Designing a nanobody against a TusA family sulfurtransferase

The target is a sulfurtransferase TusA family protein from Paracoccaceae: MLYDHHLDVKGALCPIPVIKAKKVLAKMSNGQRLLVETSDPVAQLDIPHMCQQFGFTLLEVEEVGGGHTFLVQK

The starting nanobody, numbered sequentially along its chain, is: EVQLQASGGGLVQAGGSLRLSCAASRSDFPVIYEGWYRQAPGKQRELVASILIDGSTSYPDSVKGRFAISRDNAENTVYLQMNSLKPEDTAVYYCNTLYLGSRLFWGQGTQVTVSS

Predicted starting complex, target first:
Amino acid sequence: MLYDHHLDVKGALCPIPVIKAKKVLAKMSNGQRLLVETSDPVAQLDIPHMCQQFGFTLLEVEEVGGGHTFLVQK
Amino acid sequence: EVQLQASGGGLVQAGGSLRLSCAASRSDFPVIYEGWYRQAPGKQRELVASILIDGSTSYPDSVKGRFAISRDNAENTVYLQMNSLKPEDTAVYYCNTLYLGSRLFWGQGTQVTVSS
Repeated sequence: MLYDHHLDVKGALCPIPVIKAKKVLAKMSNGQRLLVETSDPVAQLDIPHMCQQFGFTLLEVEEVGGGHTFLVQK
Repeated sequence: EVQLQASGGGLVQAGGSLRLSCAASRSDFPVIYEGWYRQAPGKQRELVASILIDGSTSYPDSVKGRFAISRDNAENTVYLQMNSLKPEDTAVYYCNTLYLGSRLFWGQGTQVTVSS
């Protein structure tokens, strides 16, 4: 799927990927999509939790290079 | 390889109820996240219910109090109970499931049509 914004947080550990993703999402318009690239295994727990907490839509999760990417819609 | 089968859609009058089912072909991996989504023509797919590994659930205001997500671990099935249906709930409904260490899998959609 296409995305409007991109956040590369590979190499960052909990809680940094979620903190940065929240900051980007807060500035986005409703309906816009953020691609988040992570390498921390904990992100697979944290990003879905963030989506549930704030009502964001989790559109894709893919395994990439030992980590995961997340496509999140505001 | 996981296959999700969403079913239970149909035509219902406003004020009625439907129960959607999303059956998974595999059951032996930890489930992190499951969700129900809907998409009306010309609109973006939107979340209507989610459930996390710890059993916590969440709903947007548009369906809160009317929709309920639940999981039957014995049957590897997640449900969406939809009550007090309104014409604006008309959409194709999709389920998804995220397993630990894997990717997000999507089911095929099931049409829900609510007549006035």

All structures and binding outcomes described here are computed predictions, not measurements.

S58G/S102R in the binder is expected to raise affinity for the target. In CDR3, R102 keeps the backbone hydrogen bonds to target Q44 and H68 and adds a salt bridge to target E63. In CDR2, G58 gives up serine's hydrogen bond to the backbone of target Q52. The charge pair may outweigh that loss, though neither mutation is tested alone. This variant becomes the parent.

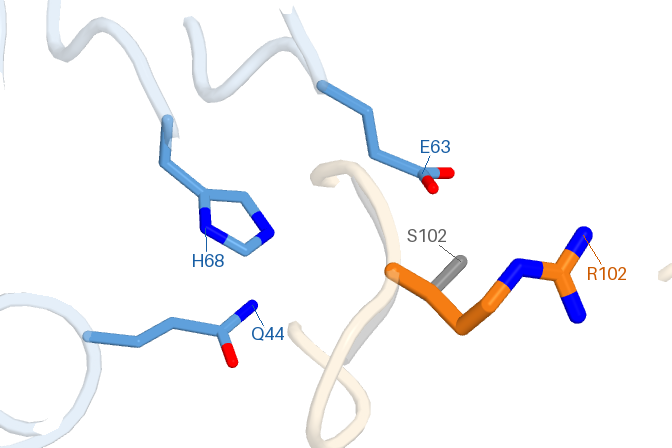
Binder S102R, with the old side chain gray, the new one orange, and target Q44, E63 and H68 blue. Dashes in these pictures mark polar contacts in a single prediction; the text counts only contacts that most of the models share.

Predicted affinity after I32F/R103H is greatly reduced. In the parent, I32 of CDR1 rests against target Q44 and L45, while R103 of CDR3 only grazes the target. Phenylalanine may be too bulky, but the variant cannot be placed reliably on the target, so its contacts are unknown.

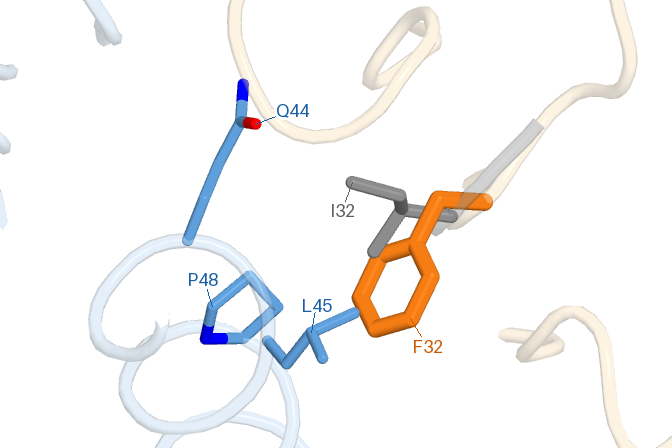
Binder I32F, laid onto the parent's pose, with target Q44, L45 and P48.

In the prediction, the G101L/L104I variant seems to bind less strongly than the parent. Binder residue 101 keeps its backbone bond to target Q44. Binder I104, like leucine, lies against target L58, E60 and V61 and pairs backbone to backbone with V61. These unchanged CDR3 contacts do not explain the loss.

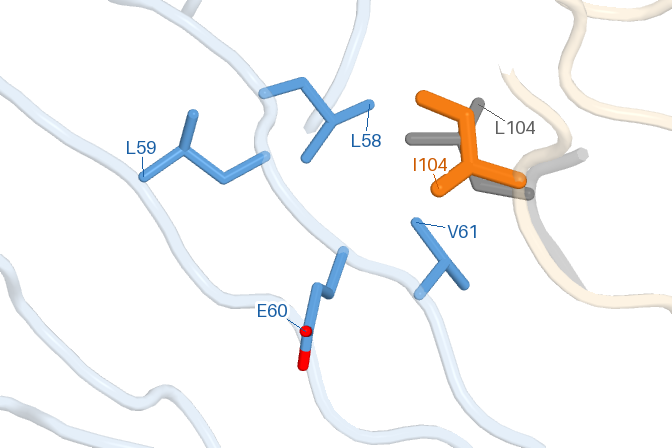
Binder L104I with target L58, L59, E60 and V61.

Engineered into the parent, L52H/L98Y is predicted to loosen binding sharply. Both leucines make packing contacts, L52 of CDR2 with target helix residues P48, H49 and Q52, and L98 of CDR3 with target Q44 and V61. Their replacements add hydrogen bonds, including H52 to the target L45 backbone and Y98 to target Q44. However, binder I32 shifts from target Q44 to P48, and the binder's own framework Q44 loses contacts with target G31 and Q73. The rings may displace the binder more than their bonds can repay.

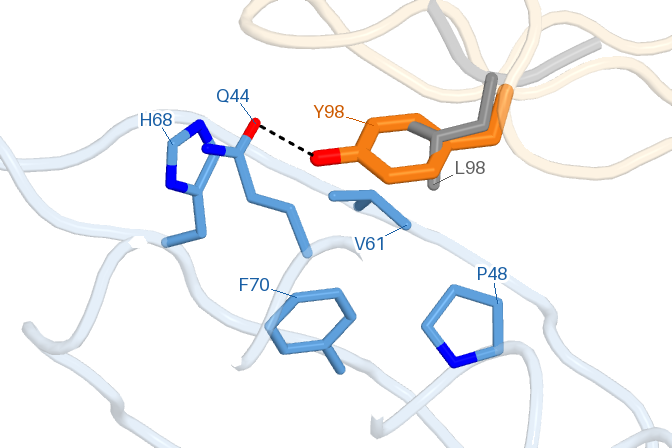
Binder L98Y with target Q44, P48, V61, H68 and F70.

I32T/S56P in the binder is expected to lower affinity. The smaller T32 still reaches target L45 but not Q44, which also loses contacts with binder L98 and Y99 while gaining one with L100. In CDR2, P56 keeps the backbone bond to target Q52 but has no hydroxyl for the side-chain bond. Either loss could matter.

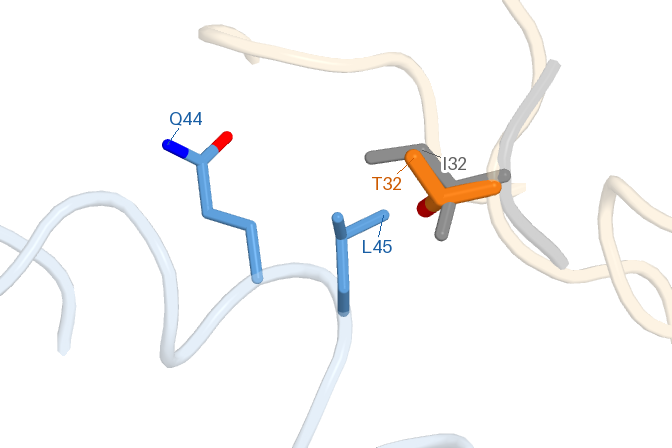
Binder I32T with target Q44 and L45.

Modelled affinity after S56T/G58N is reduced. Binder T56 bonds to target Q52 as serine does, and N58 restores the bond to the Q52 backbone that the starting serine made. Meanwhile, backbone bonds from binder L47 to target T57 and from binder S50 to target Q52 disappear. A side chain at 58 may cost its neighbours more than it contributes.

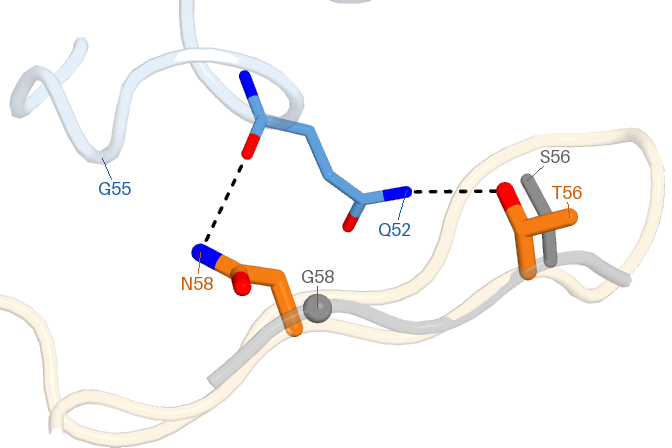
Binder S56T/G58N with target Q52 and G55.

The L52P/L100E variant appears, as modelled, to bind far less strongly than the parent. Binder P52 touches target Q52 but no longer P48 or H49, and binder S56 loses its side-chain bond to Q52. Binder residue 100 only brushes target Q44 either way. Lost cover over the helix is a plausible cause, although the new charge may contribute.

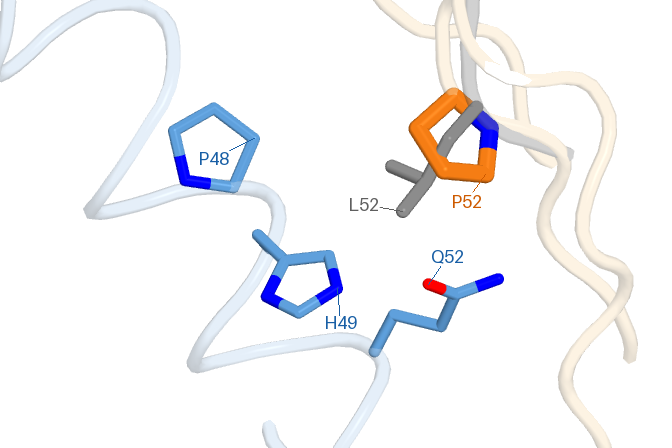
Binder L52P with target P48, H49 and Q52.

Introducing T57S/G101P into the parent greatly loosens predicted binding. Binder residue 57 stays at the fringe of target Q52. Binder P101 loses glycine's backbone bond to target Q44, and binder L98 loses its contact there too. Proline has no amide hydrogen and restricts the backbone, so it probably suits this loop poorly.

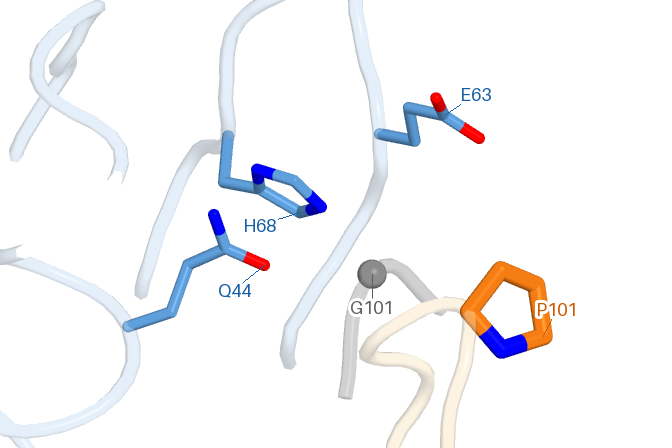
Binder G101P with target Q44, E63 and H68.

I32V/E34M in the binder is expected to lower affinity. Binder residue 34 makes no lasting target contact in either form. V32, like threonine earlier, retains target L45 but loses Q44, which also loses contacts with binder L98, Y99 and R102. Since valine is nonpolar, the shared problem may be shorter reach.

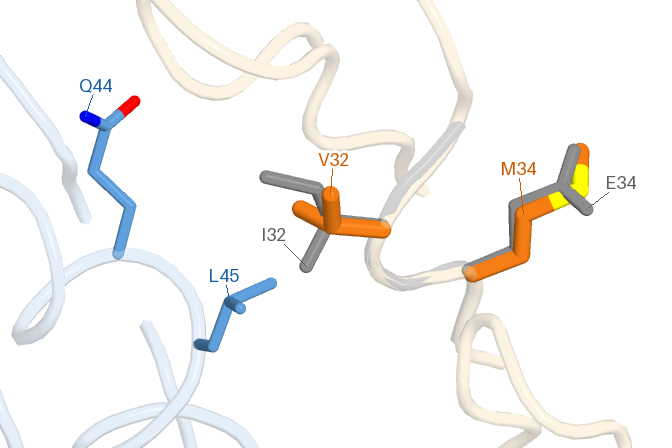
Binder I32V/E34M with target Q44 and L45.

Computed affinity after Y33N/T57L is much reduced. The parent's Y33, in CDR1, spans target P48 and L58, whereas binder T57 hardly meets the target. No reliable arrangement emerges for the variant, so we can only infer that a small polar amide replaces the ring poorly on this nonpolar patch.

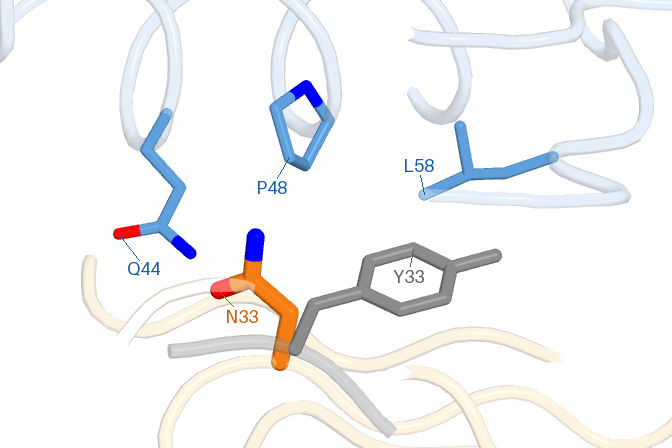
Binder Y33N, laid onto the parent's pose, with target Q44, P48 and L58.

The prediction suggests that the I32V/S50H variant binds far less strongly than the parent. Binder V32 again loses target Q44. In CDR2, S50 bonds to target Q52 through both backbone and hydroxyl, while H50 merely leans against it. The bond from binder L47 to target T57 also goes.

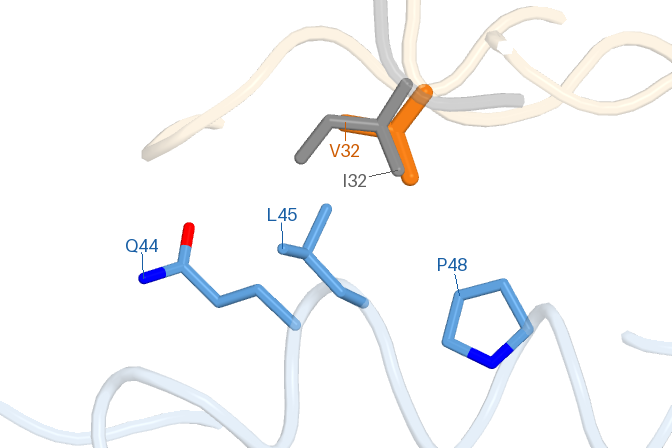
Binder I32V with target Q44, L45 and P48.

Built into the parent, I32V/S50Y is predicted to loosen binding severely. Binder V32 holds only target L45, Y50 forfeits the bonds to target Q52, and binder Q44 and R45 lose theirs to target Q73. Both variants with a ring at 50 fare worse than I32V/E34M, suggesting that this position needs a small hydrogen-bonding residue, though it is never changed alone.

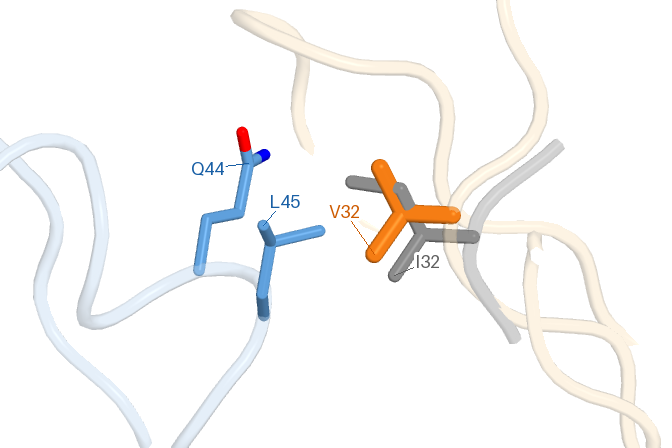
Binder I32V with target Q44 and L45.

L98M/Y99L in the binder is expected to raise affinity. M98 keeps leucine's contacts with target Q44 and V61 and also reaches P48, while L99 preserves the backbone bond to target Q44. Binder framework residues Y37 and L47 gain packing against target L58 and T57 respectively, although binder L104 leaves L58. Flexible methionine may fill the space between helix and strand without crowding it. Both mutations pass into the new parent.

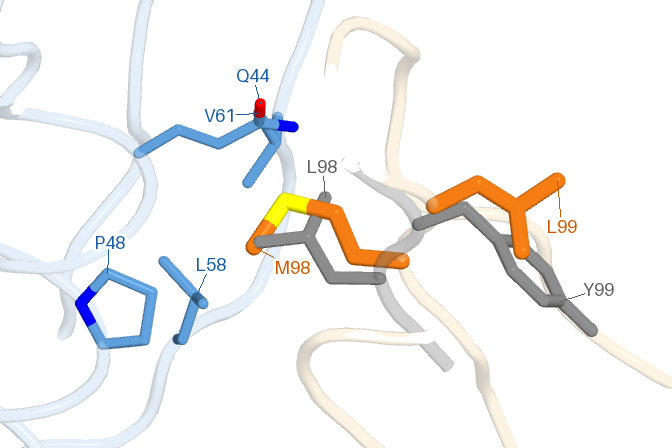
Binder L98M/Y99L with target Q44, P48, L58 and V61.

Predicted affinity after M98Y/G101S is sharply reduced. Both new side chains hydrogen-bond to target Q44, and Y98 extends to target F70. Yet binder Y37 loses its hold on target L58, and binder I32 shifts from target Q44 to P48, as in the earlier Y98 variant. The repetition suggests that a rigid ring here pushes its neighbours out of place.

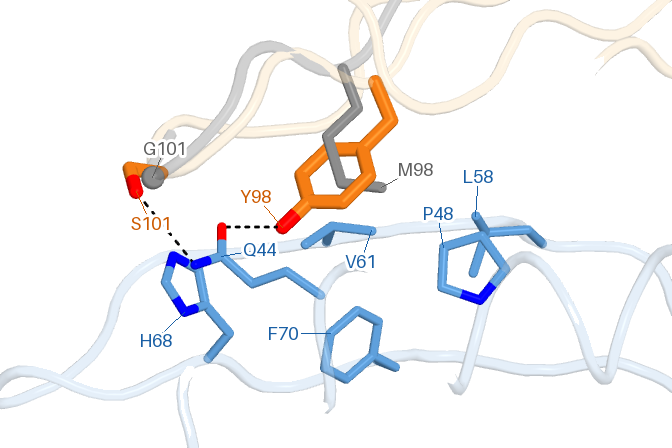
Binder M98Y/G101S with target Q44, P48, L58, V61, H68 and F70.

As modelled, the D54L/R103N variant seems to bind more strongly than the parent. Binder N103 stays against target E62 and bonds through its side chain to the target E63 backbone, whereas R103 used its own backbone to bond to E63. Binder R102 loses its salt bridge, which therefore looks dispensable. Residue 54, in CDR2, has no stable target contact before or after, and the contacts do not clearly explain the gain. This variant becomes the parent.

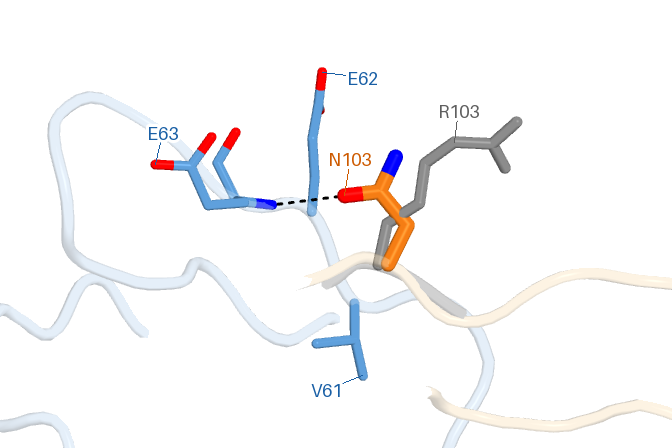
Binder R103N with target V61, E62 and E63.

Engineered into the parent, L99V/L100I greatly loosens computed binding. Binder V99 retains the backbone bond to target Q44, and residue 100 remains peripheral. Binder M98 loses target P48, while L104 regains target L58. Adjacent beta-branched residues may reshape CDR3, but these modest contact changes hardly account for so large a drop.

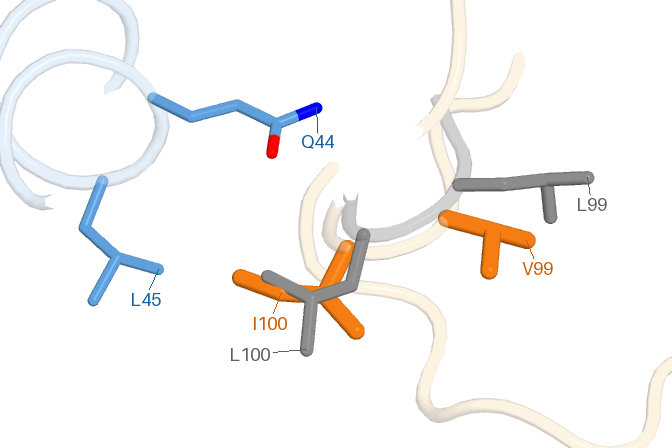
Binder L99V/L100I with target Q44 and L45.

The best design combines D54L/S58G/L98M/Y99L/S102R/R103N and is predicted, with a confidently modelled interface, to bind far better than the start: EVQLQASGGGLVQAGGSLRLSCAASRSDFPVIYEGWYRQAPGKQRELVASILILGSTGYPDSVKGRFAISRDNAENTVYLQMNSLKPEDTAVYYCNTMLLGRNLFWGQGTQVTVSS

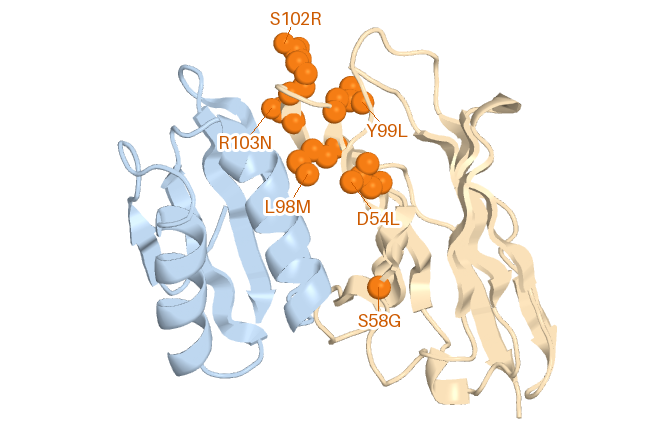
The final complex, with the target pale blue, the binder pale orange and side chains that differ from the start as orange spheres.

Along the target helix, the predictions favor nonpolar packing from binder I32 on target Q44 and L45, Y33 on P48 and nearby L58, and L52 on P48, H49 and Q52. They favor small serines at binder 50 and 56 to bond with target Q52, and glycine at 58. In CDR3, they favor flexible methionine at 98, backbone bonds from 99, 101 and 102 to target Q44, and N103 and L104 along the target strand from E60 to E63. Binder framework residues Y37, Q44, R45, L47 and W106 also carry the interface, though alternatives there are untested.

The predictions disfavor variants with rings at binder 32, 50 or 98, shorter residues at 32 or 33, proline at 52 or 56, a replacement for G101, or beta-branching at 99 and 100. Because the mutations come in pairs, these single-position preferences are inferences. Overall, the predictions favor added contacts only where the surrounding fit largely survives.